# Reading the interface of a minibinder against a DinB family protein

The starting design is a helical minibinder of 71 residues that lays its second and third helices against a DinB family protein from Streptomyces.

Target sequence: MNESTQAGTPSATVTGMVDHVLALAATWTRWNGEPVHADGRVHTPHKAIRRVTDHLIDHLAEMEARLAGERPQPDHWHASTITTGADLAPFTPQDLDEARSRLTRLARVWAVRLDALTAEQLDDSPGEGWSFRELARHVQESVYYADAVGDLS

Starting design: SELDEVRRQLEALLESGFLDAFERATAERLIEKVEANRNSSPAAQDALIRFILPFIVDVEYYLSHRAQEAR

Structure prediction before any mutation:
Amino acid sequence: MNESTQAGTPSATVTGMVDHVLALAATWTRWNGEPVHADGRVHTPHKAIRRVTDHLIDHLAEMEARLAGERPQPDHWHASTITTGADLAPFTPQDLDEARSRLTRLARVWAVRLDALTAEQLDDSPGEGWSFRELARHVQESVYYADAVGDLS
Amino acid sequence: SELDEVRRQLEALLESGFLDAFERATAERLIEKVEANRNSSPAAQDALIRFILPFIVDVEYYLSHRAQEAR
């Protein structure tokens, strides 16, 4: 499919999201300390990183449990929308370095696992949750947390 | 049906104007999943309902508490 195949592979979807988040995060050392208020939500650089990271971790655990033949715990949509005190802290160059390290390693693990799956495995849609293809899309859509903070250059 | 009721709840959340962009994307994907399963077995539909309800509950919980964050 050479003219309408614009959707990336599931692995490229996840790695592209992480690349985009980290490009935005590189501008967040300029954050003035004022939370962004949008749609009744509060957004900060730390909160965006926390929420993106939590989605990557929680859904990786879900995927690995399912592949091991275990039933994962029910998803209670644990990416908390409530702002914590830690979310309000300045975003330092050290925070950026830690975010780069953690998110890059998570993206690599996601990419390796997703690339190893057959089309049947990717598209198996159990009543217990997303197919793995849908899961990659869901995780990619968490980019909205970073977009809410935006480019601060 | 119960699946139709869950779809209507997702649609009401979308129409409310109170969802953020990620919540809207999630609700839209869940509606797509409902439509894809319209003709699925009753057991599959029940499992899908149980998958979707926690999202609705969590969003409604946040909306009832968001006045605290706005202050």

Structures and outcomes alike come from computation, with no assay behind them.

On binder helix 2, F22 sits among target H55, H138, E141, S142, Y144 and Y145, while R29, E32 and K33 pair with target E141, R137 and E134, respectively. On helix 3, F51 spans target W77 and W130, and F55 and D58 also lean on W77. Binder D20 and E23 form salt bridges with target R41. Each variant is made from the incumbent, the best design so far.

## 1. F22D+E23P

For F22D+E23P, the model expects binding to fall sharply. The binder cannot be placed reliably, so there are no new contacts to read. Aspartate puts a charge where the phenyl ring nestled, while proline removes the salt bridge to target R41 and may distort helix 2. Either could be responsible, and neither is kept.

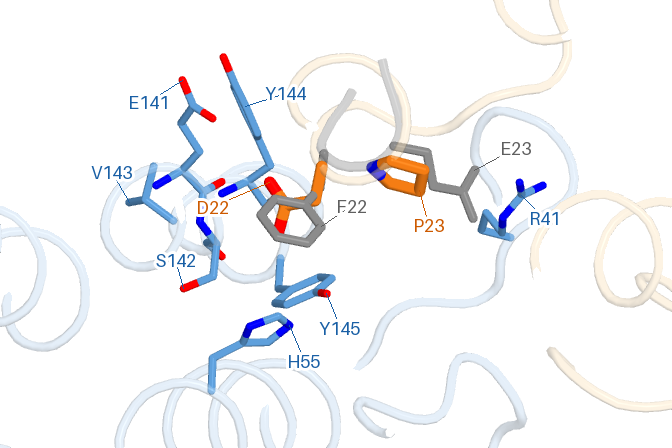
F22D+E23P laid onto the earlier pose near target R41, H55, E141, Y144 and Y145, with old side chains gray, new ones orange and target residues blue. Dashes in these pictures mark polar contacts in a single prediction; some don't hold up in repeat predictions, and the text doesn't count them.

## 2. F51V

For the F51V variant, we'd expect weaker binding than the incumbent's. Phenylalanine reaches target W77, E128, G129 and W130, whereas valine retains only W130. The small, branched side chain probably cannot span this surface, so F51 stays.

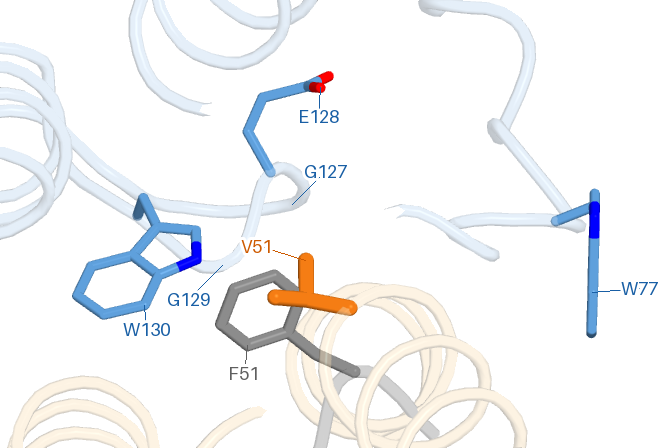
F51V beside target W77, E128, G129 and W130.

## 3. A25E

A25E is predicted to undermine the interaction. Alanine on helix 2 rests against target E141. Glutamate still touches that residue but brings like charges together, and binder E32 loses its salt bridge to target R137. Repulsion is the likely cost, and A25 stays.

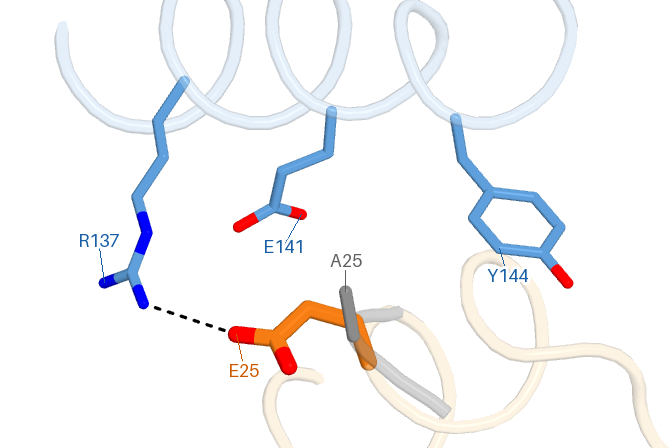
A25E beside target R137, E141 and Y144.

## 4. R24M

R24M yields a binder predicted to match the incumbent. Arginine only grazes target D39, and methionine finds no lasting partner. Binder E69 also loses its hydrogen bonding to target T83, apparently at little cost. The mutation is not adopted.

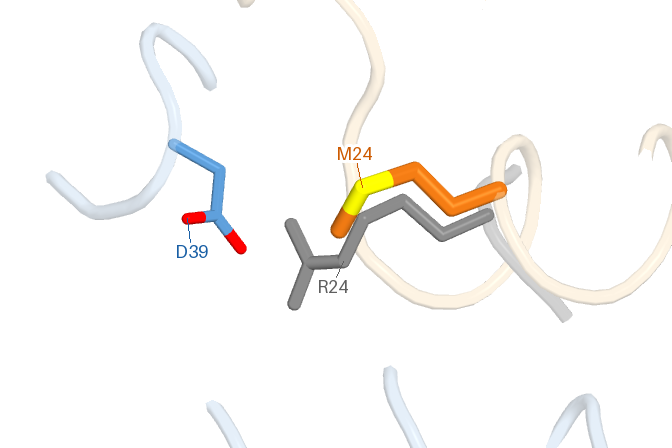
R24M near target D39.

## 5. D20Y+L30I

For D20Y+L30I, the model expects binding to fall. In the loop before helix 2, tyrosine touches target R41, H43, Y144 and Y145 but gives up the salt bridge to R41. Isoleucine, like leucine, meets target W130. The lost charge pair may outweigh the added packing, or isoleucine may suit the helix less well. Both mutations are dropped.

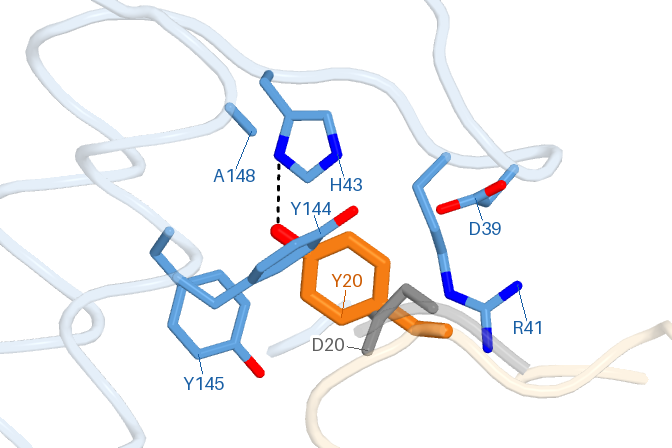
D20Y among target R41, H43, Y144 and Y145.

## 6. R29T

With R29T, we'd expect a weaker hold than the incumbent's. Arginine lies along target W130 and R137 and pairs with E141; threonine reaches only W130. Binder K33 also loses its hydrogen bond to target S125. Arginine's reach and salt bridge seem worth the nearby positive charge of target R137, and R29 stays.

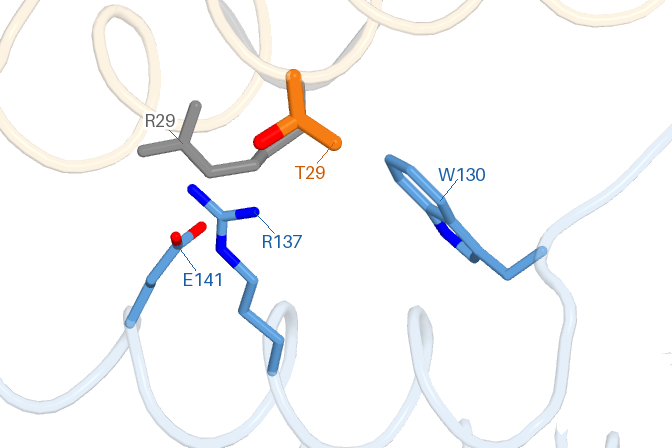
R29T facing target W130, R137 and E141.

## 7. D58E

D58E reinforces the modelled interaction. Aspartate on helix 3 touches target W77, and glutamate keeps that contact while adding packing and a hydrogen bond with target H78. The charge is unchanged, so the extra methylene probably supplies the reach. This variant becomes the incumbent.

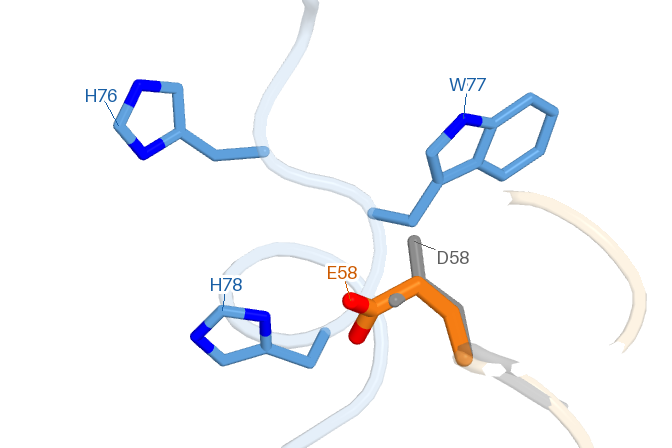
D58E beside target H76, W77 and H78.

## 8. A44R+P54R

A44R+P54R yields a tighter predicted binder. Neither original helix 3 residue has a consistent partner. Now R44 hydrogen-bonds to the backbone of target S125, and R54 rests on target P74. Long side chains appear to widen the footprint, though their contributions cannot be separated. Both are carried forward.

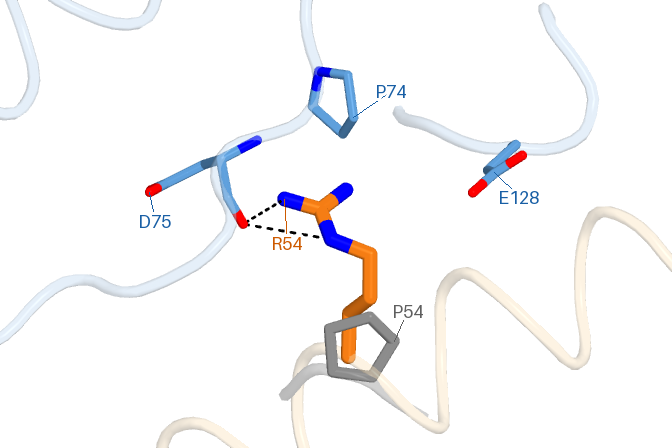
P54R near target P74, D75 and E128.

## 9. R29W+Y62L

For R29W+Y62L, the model expects a steep fall in binding. No trustworthy placement emerges. Tryptophan cannot replace arginine's salt bridge to target E141, and leucine removes the ring lying against target R41, T81 and I82. The R29T result makes position 29 a suspect, but does not settle the matter. The incumbent stands.

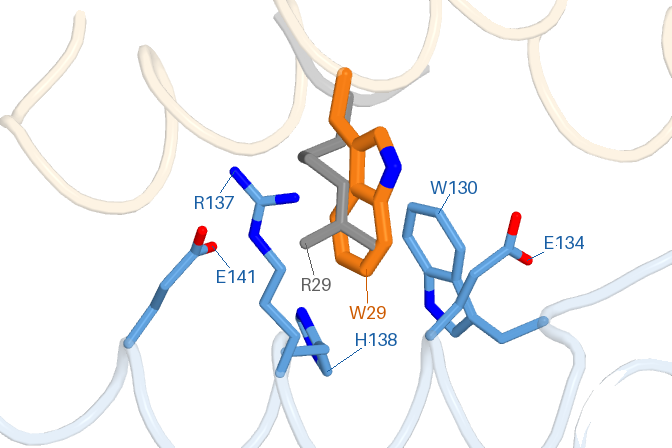
R29W with target W130, E134, R137, H138 and E141.

## 10. R66D

For R66D, we'd expect binding on par with the incumbent's. Arginine, late in helix 3, sits near the like charge of target R41. Aspartate removes that apposition but forms no salt bridge, suggesting that any repulsion is minor. R66 stays.

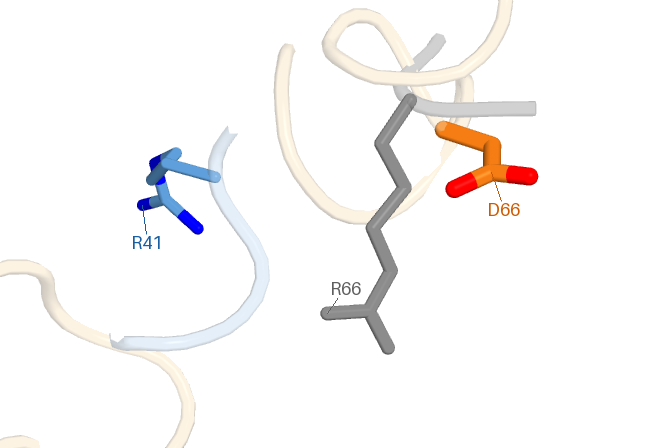
R66D near target R41.

## 11. H65L

H65L leaves the predicted interaction undisturbed. Histidine on helix 3 brushes target I82, and leucine settles against it, but binder Y62 loses its own contact with I82. One contact may simply replace the other, and the incumbent is unchanged.

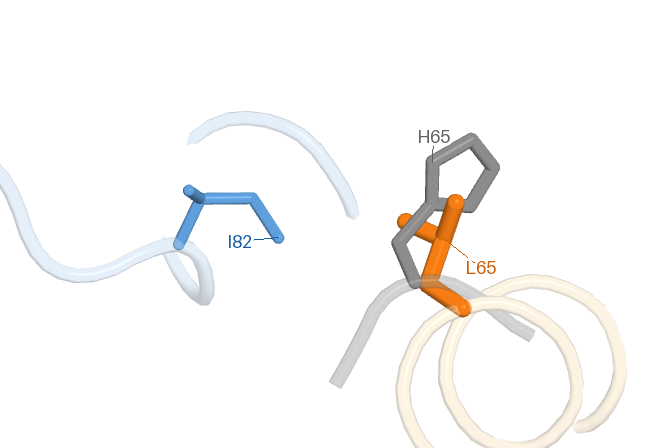
H65L beside target I82.

## 12. Y62D

Y62D yields a binder computed to be equivalent to the incumbent. Tyrosine's packing against target R41, T81 and I82 gives way to a salt bridge with R41 and a hydrogen bond to T81. Meanwhile, binder F18 loses its backbone hydrogen bond to target R41, and binder R24 its salt bridge to target D39. Gains and losses plausibly cancel, and Y62 stays.

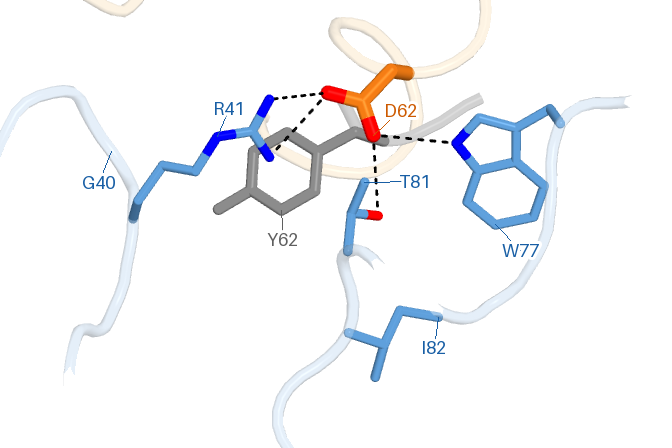
Y62D among target R41, W77, T81 and I82.

## 13. R44K+H65L

For R44K+H65L, the model expects binding to hold. Lysine loses arginine's hydrogen bond to the backbone of target S125, and leucine only skims target I82. Since H65L alone is neutral, that hydrogen bond looks dispensable. Neither mutation is kept.

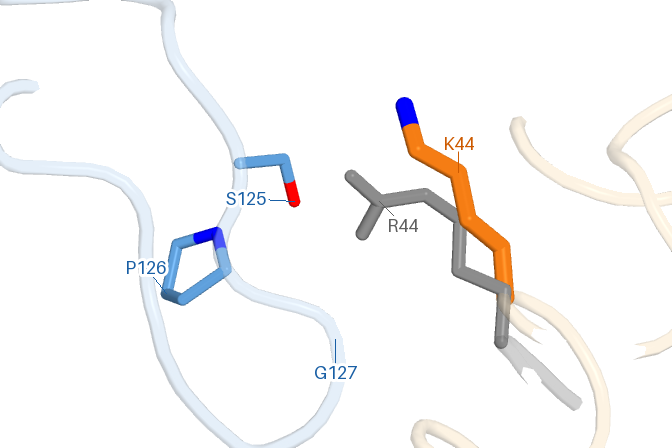
R44K near target S125, P126 and G127.

## 14. L63G

With L63G, we'd expect binding much like the incumbent's. Leucine on helix 3 hardly reaches target R41, and glycine makes no persistent contact. Nearby, binder Y62 trades target R41 and T81 for H78, while binder R66 comes to rest on R41. This edge seems able to rearrange at little cost. L63 stays.

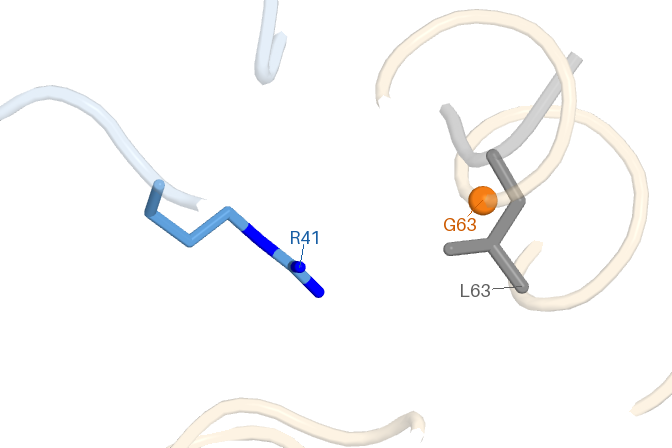
L63G near target R41.

## 15. A21G

With A21G, the computed interaction is reinforced. Alanine at the start of helix 2 lies against target Y144, while glycine only grazes Y144 and D39, so the local contacts do not explain the gain. Elsewhere, binder T26 meets target H138, and binder E58 hydrogen-bonds to the backbone of target W77 and H78. Losing the methyl may let the binder settle differently. This variant becomes the incumbent.

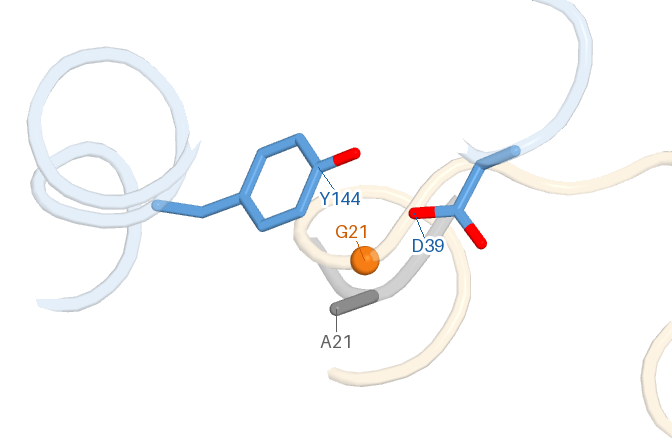
A21G beside target D39 and Y144.

## 16. H65L

H65L, applied to the new incumbent, yields equivalent predicted binding. Histidine has no stable partner here. Leucine gains target I82 as binder E69 loses it, which again looks like an exchange. H65 stays.

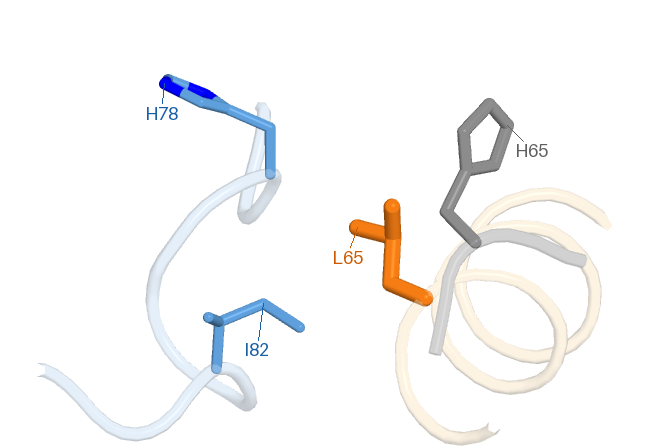
H65L near target H78 and I82.

## What the target wants

The best design carries A21G+A44R+P54R+D58E and is predicted to bind far better than the start, with a confidently modelled interface.

Final design: SELDEVRRQLEALLESGFLDGFERATAERLIEKVEANRNSSPARQDALIRFILRFIVEVEYYLSHRAQEAR

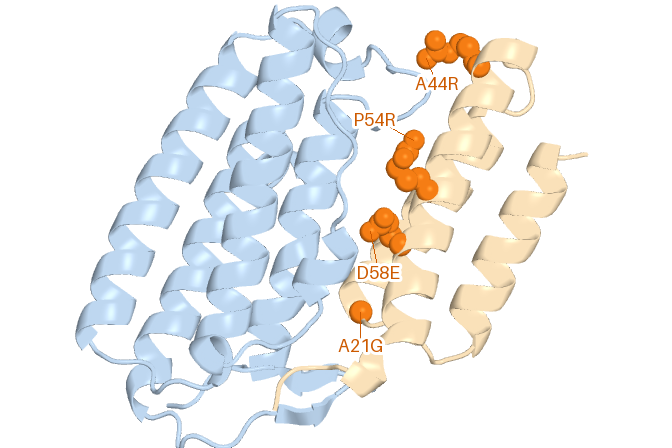
The whole final complex, with the target pale blue, the binder pale orange and side chains that differ from the start as orange spheres.

The predictions favor a large aromatic at binder position 51, against the target loop bearing W130, and a long positive side chain at 29 to reach target E141. Binder F22 looks like another anchor, and D20 and E23 suit target R41, although these three are only changed in paired mutations.

Around that core, the predictions favor glutamate at binder position 58 to reach target H78, glycine at 21, and arginines at 44 and 54 taken together, with lysine tolerated at 44. The single mutations tried at 24, 62, 63, 65 and 66 make little difference, even when they add a contact. The changes to avoid are shrinking binder F51 or R29, placing an acid at 25 against target E141, and the pairs D20Y+L30I, F22D+E23P and R29W+Y62L, the last two especially.